Substitutions in a nanobody designed against EndoA

Target, the mRNA interferase EndoA from Eubacteriales: MEMELKKYDIVIADFGEDEFAGEQAGVRPCVIIQNNTGNKHSCTTIVMALTTKIKKLRQPTHFLLIPGSDNGLRQESMVLGECIRQISKERIIGKIGSVENTDDRSEIKRVYNANFGED

Starting nanobody, numbered sequentially along the chain: QVQLQESGGGLVQTGGSLRLSCKASGRTSGIYSMAWSRQAPGKQREFVASISLKTGKAYYSGSVKGRFTVSRDNAKETVYLQMNDLKPEDSAVYYCAAAVRESGAGNSEFRIYWGRGTQVTVSS

In silico complex, binder last:
């Protein structure tokens, strides 16, 4: 009954209204970062938000993802490694593509690790 | 602004086929994805299928995979849902949705538009 989600899918999700300053809100693209066992069995998933509002290019938790043949993006989008959120699958309207490029996948891992990985 | 109009619903026997259409009009150049959802009486709306308008790749729910096919006619800004091997549990109102890039309230970069739906009834 639920949408089939895989790690590295690019989806459009509705985060709702911004009730507190600084939280990501509104309808926006996200990359799925939850493992696929969780994606198969849970009503929720885990995402990193994307934005076309390109700022702070040197921040270690940011990766500028370029439109590619498989990812469904039409504009450069910043992957925000600091904007990790569990969401209900019901917030997802549809998939627009997937990150298939291995270098891009490595960069998504890097920005996750920049935030949580090494001490 | 985007408007979506579904058509092609109707009554069909178990095992039969129907083809739904969803025509997008208005500012359609910003549409990234179009999707089909359905809702049966007393149930929550559920995802059926979607298509990325850039990649052309289609995505399906497990309950319809292998039986339904979503496709797009770029020249007419129309998406289709070919429904084969229909079952009584496929009976529902089918809604088309579009994820459209545009500025919105707050941090929104996209807006979701919904059609009014088309009824599909599968008799046994």
């Amino acid at each position: 009954m639920e949408m089939e989600l895989k790690k590295y899918d690019i989806v459009i999700a509705d985060f709702g209204e911004d009730e507190f300053a600084g939280e990501q809100a509104g309808v926006r693209p996200c990359v799925i970062i939850q493992n696929n066992t969780g994606n198969k069995h849970s009503c929720t998933t885990i995402v990193m938000a994307l934005t076309t509002k390109i700022k702070k290019l040197r921040q270690p938790t940011h990766f500028l993802l370029i439109p590619g043949s498989d990812n469904g993006l039409r504009q450069e989008s910043m992957v925000l490694g600091e904007c990790i959120r569990q969401i209900s699958k019901e917030r997802i309207i549809g998939k627009i593509g997937s990150v298939e490029n291995t270098d891009d996948r490595s960069e998504i891992k890097r920005v996750y690790n920049a935030n949580f990985g090494e001490d | 602004q985007v408007q979506l109009q579904e058509s092609g619903g109707g009554l069909v026997q178990t095992g039969g086929s129907l083809r739904l259409s969803c025509k997008a009009s208005g500012r359609t150049s910003g549409i990234y994805s179009m999707a089909w959802s359905r809702q049966a009486p007393g149930k929550q709306r559920e995802f059926v299928a979607s298509i990325s308008l850039k990649t052309g790749k289609a995505y399906y729910s497990g309950s319809v995979k292998g039986r339904f096919t979503v496709s797009r006619d770029n020249a007419k800004e129309t998406v289709y849902l070919q429904m084969n091997d229909l079952k009584p549990e496929d009976s529902a109102v089918y809604y088309c949705a579009a994820a459209v890039r545009e500025s919105g309230a707050g941090n929104s970069e996209f807006r979701i538009y919904w059609g009014r739906g088309t009824q599909v009834t599968v008799s046994s």

All structures and outcomes here came from computation, so each statement about affinity is a prediction and not a measurement.

Variant 1 carried A99V and N107G in CDR3. Binder A99 had rested against target I12, and N107 had hydrogen-bonded through its backbone to target R28. The pair was expected to enhance affinity and became the working design. V99 stayed on I12, while G107 gave up the R28 bond and only grazed target K53. A few other hydrogen bonds went, but binder Y32, A35 and Q44 gained contact with target I12, I93 and E90, respectively. Better nonpolar packing may have outweighed the lost bonds, though neither substitution was tested alone.

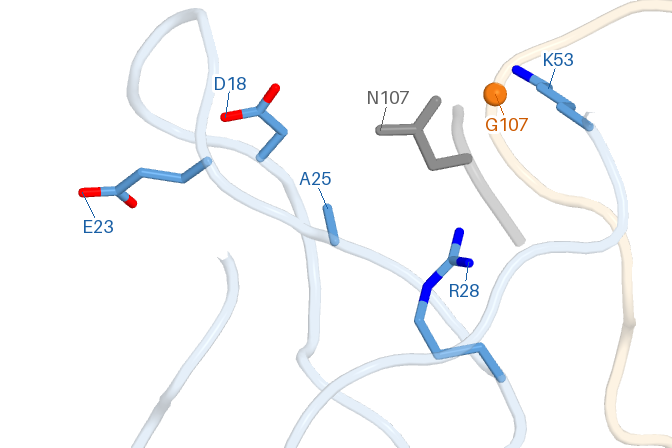
N107G near target R28 and K53, with the old side chain gray, the new one orange and target residues blue. The close-ups each come from a single predicted structure, whose polar contacts are dashed; some don't hold up in repeat predictions, and the text doesn't count them.

Variant 2 combined S29D in CDR1 with S52G and Y59N in CDR2. Binder S29 had no lasting partner, S52 had hydrogen-bonded to the backbone of target I96, and Y59 had lain against target K95 and I96. These substitutions were expected to reduce affinity sharply and were dropped. No reliable binding pose emerged, so the new contacts were unknown. Shrinking two side chains along the same target strand plausibly removed too much support.

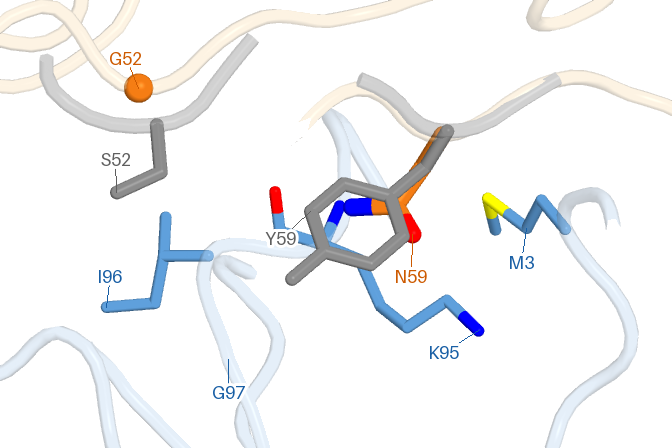
Y59N and S52G laid onto the earlier design's pose, near target K95, I96 and G97.

Variant 3 made G106D, E109Q and I112H in CDR3. The backbone of binder G106 had bonded to target K53, and E109 had formed a salt bridge with target R28 and hydrogen bonds with T51 and T52. Binder I112 had touched target D14, V27 and I93. A large reduction in affinity was expected, and the working design stood. The variant could not be placed on the target with confidence. Neutralizing the glutamate or putting polar histidine beside nonpolar residues could each have contributed.

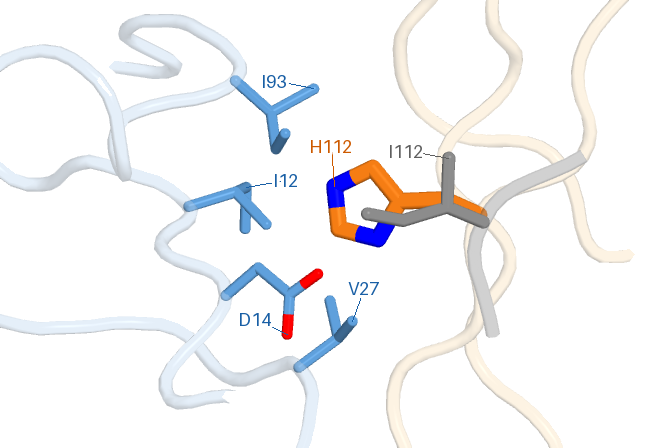
I112H laid onto the earlier design's pose, near target D14, V27 and I93.

Variant 4 brought S33I in CDR1 together with R101E and I112A in CDR3. Binder S33 had scarcely reached target I12 and I96, R101 had hydrogen-bonded to target Q75, and I112 had sat against target D14, V27 and I93. Expected to enhance affinity, all three were carried forward. I33 packed against target I12, G94 and I96, E101 kept the Q75 bond and met target R74, and A112 made only slight contact. Binder V99 also reached target I93, while S52 let go of target I96. Isoleucine probably covered a hydrophobic patch that serine could not, and an acid may have suited the positive R74 better than arginine had. Their shares could not be separated.

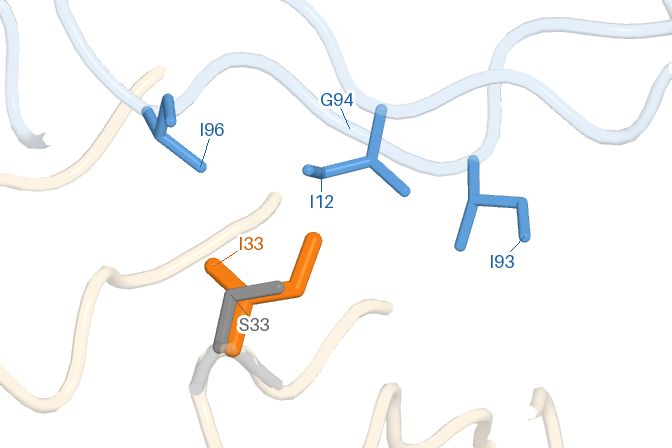
S33I beside target I12, G94 and I96.

Variant 5 introduced Y59G in CDR2 and S103G and F110K in CDR3. Binder Y59 had covered target K95 and I96, S103 had brushed target Q75, and F110 had rested on target V27 and P29. The set was expected to reduce affinity and was not kept. G59 hardly reached K95, G103 had no stable partner, and K110 retained V27 but lost P29. A salt bridge from binder E109 to target K53 also disappeared. The likely cost was the removal of two aromatic rings, whose broad faces neither glycine nor lysine could replace.

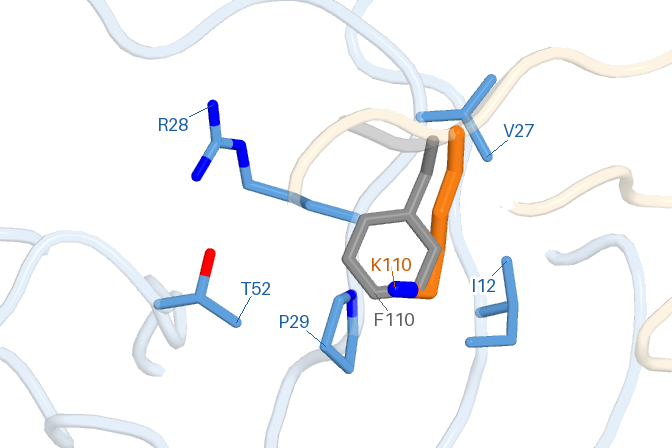
F110K beside target V27, R28 and P29.

Variant 6 paired S50I in CDR2 with A112V in CDR3. Binder S50 had hydrogen-bonded to the backbone of target K95, and A112 had lightly touched target V27 and I93. Affinity was expected to be greatly reduced, so the pair was discarded. I50 met target M3 in place of the backbone bond, and V112 packed against I93. Binder I33 lost target I12 and binder A35 lost target I93, suggesting that the added bulk disturbed neighboring packing.

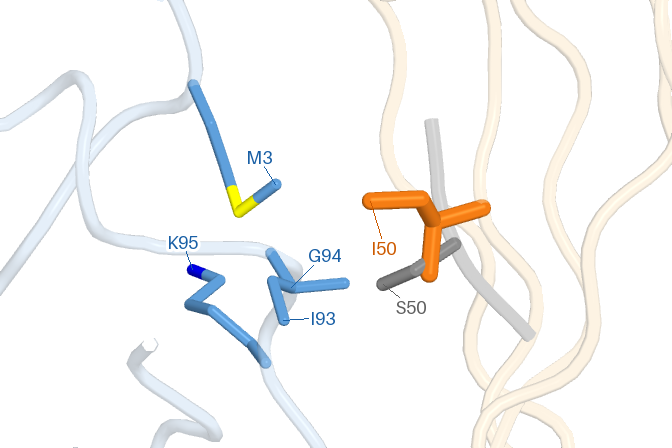
S50I near target M3, G94 and K95.

Variant 7 tested K54R in CDR2 and S108I in CDR3. Binder K54 had bonded to the backbone of target L73 and leaned on L73 and R74, while binder S108 had hydrogen-bonded to target T52 and Q75. Expected affinity was essentially unchanged, and neither substitution was adopted. R54 kept the L73 bond and the R74 contact. I108 kept the T52 bond, which used its backbone, and traded the Q75 bond for packing. The new residues seemed to do much the same work as the old.

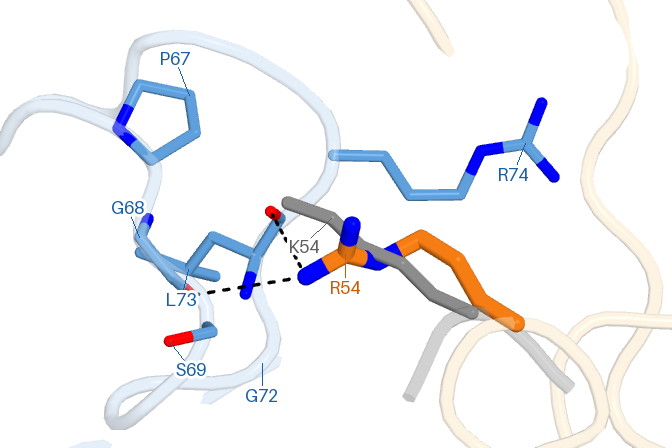
K54R near target G72, L73 and R74.

Variant 8 carried A35R in CDR1 and V99T in CDR3. Both old residues had touched target I93, and V99 had also touched target I12. This combination was expected to reduce affinity and was set aside. The packing partners stayed the same, and R35 added a bond to the I93 backbone. Elsewhere some hydrogen bonds formed and others broke, including that from binder S50 to target K95. The contacts gave no clear explanation, although burying charged or polar groups against isoleucines is generally costly.

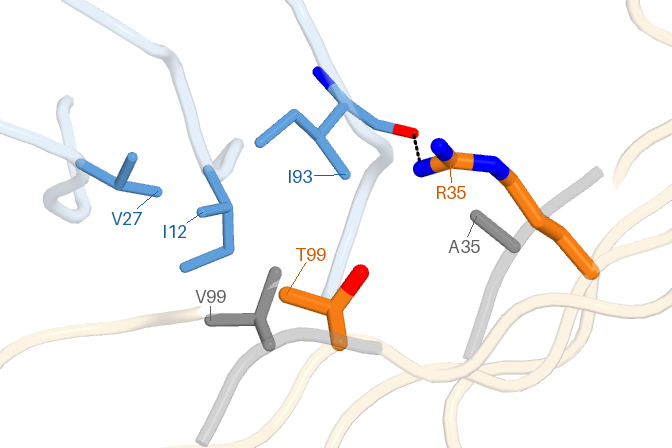
V99T and A35R beside target I12, V27 and I93.

Variant 9 joined I33Y in CDR1 to K57T in CDR2. Binder I33 had nestled among target I12, G94 and I96, whereas K57 had only skimmed target S69 and D70. Reduced affinity was expected, and the working design was retained. Y33 held only I96, T57 made no consistent contact, and binder Y32 lost its own contact with I96. The flat, larger ring probably fitted this patch less well than branched isoleucine.

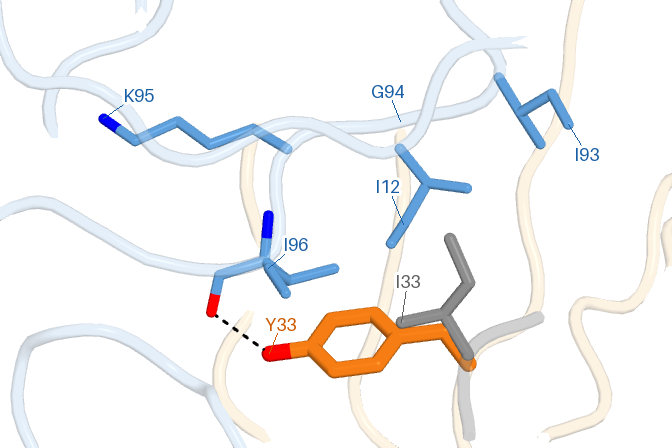
I33Y near target I12, G94 and I96.

Variant 10 changed adjacent CDR1 residues with Y32R and I33S. Binder Y32 had packed against target I12, R74 and I96 and bonded to the backbones of G72 and R74. Binder I33 had covered target I12, G94 and I96. The substitutions were expected to reduce affinity severely and were rejected. R32 sat close to the similarly charged R74, and S33 made only glancing contact with target K95 and I96. Charge repulsion and lost hydrophobic coverage were both plausible causes.

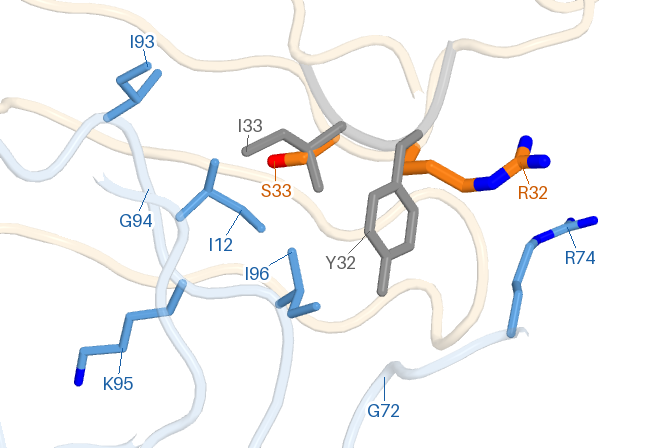
Y32R and I33S near target I12, R74 and I96.

Variant 11 spanned the three CDRs with G30E, S50L and R111L. The backbone of binder G30 had bonded to target R74, S50 had bonded to the backbone of target K95, and R111 had just reached target V27. The expectation was a steep reduction in affinity, and none was kept. E30 only grazed R74, L50 rested on target G94 without the K95 bond, and L111 had no regular partner. Binder A35 lost target I93, as it had in variant 6, again suggesting limited room at position 50.

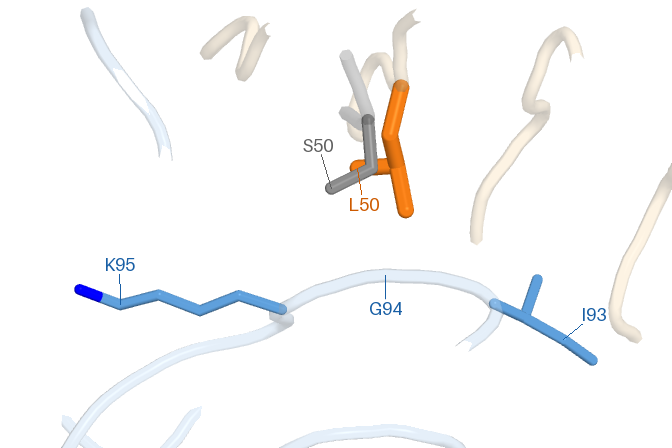
S50L beside target I93, G94 and K95.

Variant 12 made S108V and F110Y in CDR3. Binder S108 had hydrogen-bonded to target T52 and Q75, and F110 had lain on target V27 and P29. Together they were expected to enhance affinity, and this became the working design. V108 kept its backbone bond to T52 and packed against T52 and Q75. Y110 preserved both ring contacts, while binder I33 lost target G94. The contacts did not readily explain the gain, since I108 had made the same ones in variant 7. Valine may have fitted more snugly, or tyrosine may have better suited the edge of the patch.

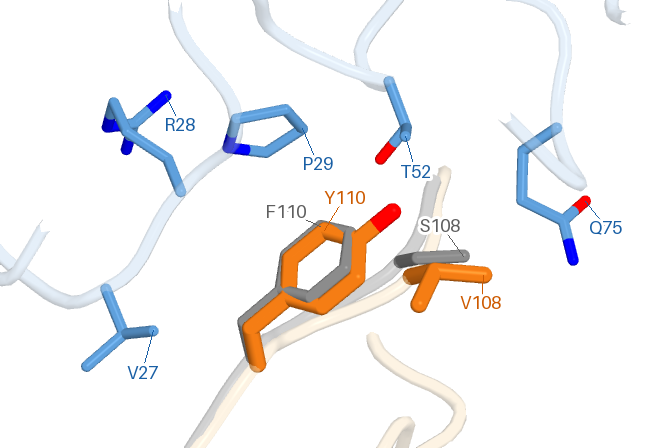
F110Y and S108V near target V27, P29, T52 and Q75.

Variant 13 placed V99Y, E101V and G107P in CDR3. Binder V99 had contacted target I12 and I93, E101 had by now formed a salt bridge with target R74, and G107 had brushed target T52. The trio was expected to reduce affinity greatly and was dropped. The modelled complex was too uncertain to assign contacts. Crowding by tyrosine, loss of the salt bridge and proline's restriction of the loop were all possible reasons.

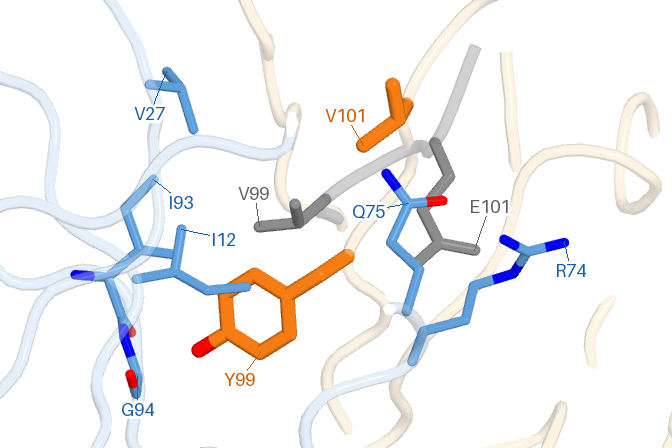
V99Y and E101V laid onto the earlier design's pose, near target I12, R74 and I93.

Variant 14 combined Y59G in CDR2 with E101S in CDR3. Binder Y59 had stretched across target K95, I96 and G97, and E101 had paired with the charge of target R74. Much reduced affinity was expected, leaving the working design in place. G59 no longer held the target, and S101 offered R74 a hydrogen bond in place of a salt bridge. Both losses probably mattered, in line with earlier variants that removed this ring or this acid.

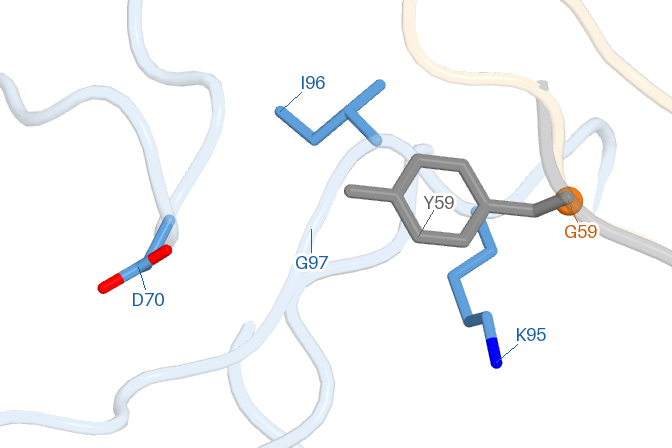
Y59G near target K95, I96 and G97.

Variant 15 introduced S50Y and Y59V in CDR2. Binder S50 had touched target G94 and bonded to the K95 backbone, while binder Y59 had covered target K95 through G97. These were expected to reduce affinity by a wide margin and were not adopted. Y50 still bonded to the K95 backbone, but V59 lost contact and the nanobody shifted. Binder A35 lost target I93, and framework Q44 and R45 lost hydrogen bonds to target S88 and E90. Bulk at position 50 may have displaced the nanobody even with the backbone bond intact.

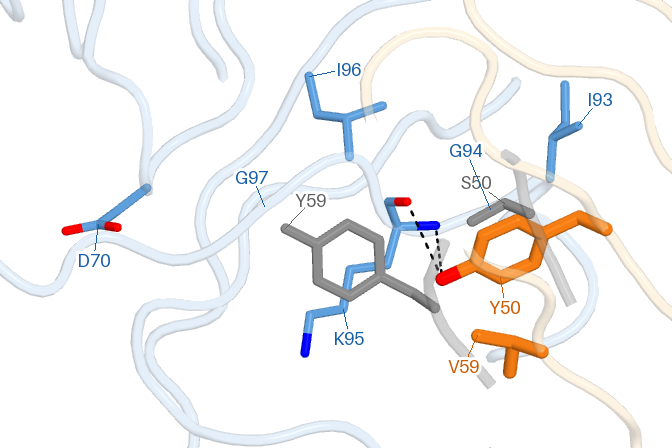
S50Y and Y59V near target G94, K95, I96 and G97.

The best design overall was variant 12, carrying S33I, A99V, R101E, N107G, S108V, F110Y and I112A. Together these were expected to enhance affinity greatly over the start, and the interface was predicted with confidence.

Final nanobody: QVQLQESGGGLVQTGGSLRLSCKASGRTSGIYIMAWSRQAPGKQREFVASISLKTGKAYYSGSVKGRFTVSRDNAKETVYLQMNDLKPEDSAVYYCAAVVEESGAGGVEYRAYWGRGTQVTVSS

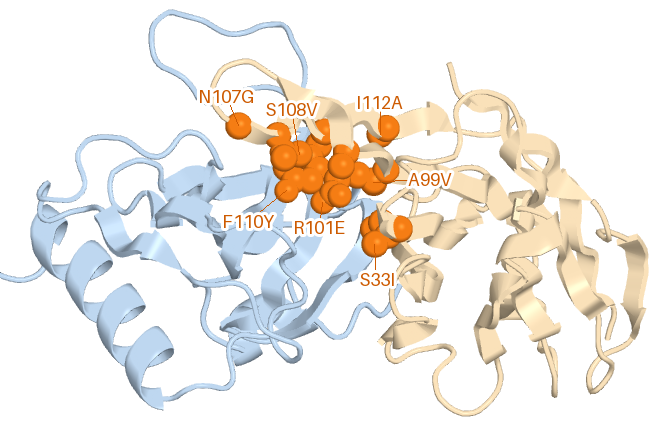
The whole final complex, with the target pale blue, the binder pale orange and side chains that differ from the start as orange spheres.

The predictions favored closely fitted nonpolar coverage of target I12, I93 and I96, supplied by binder Y32, I33, A35 and V99. They also favored aromatic rings at binder 59, along target K95 to G97, and at binder 110, over target V27 and P29. Acids at binder 101 and 109 complemented target R74 and K53, a small serine at binder 50 bonded to the target backbone, and valine suited binder 108 beside target T52 and Q75. Variants fared worse when they enlarged binder 50, removed the rings at 59 or 110, placed tyrosine or small polar residues at 33 or 99, or put arginine at 32 or 35. Because the substitutions always came in groups, each single-position preference remained an inference.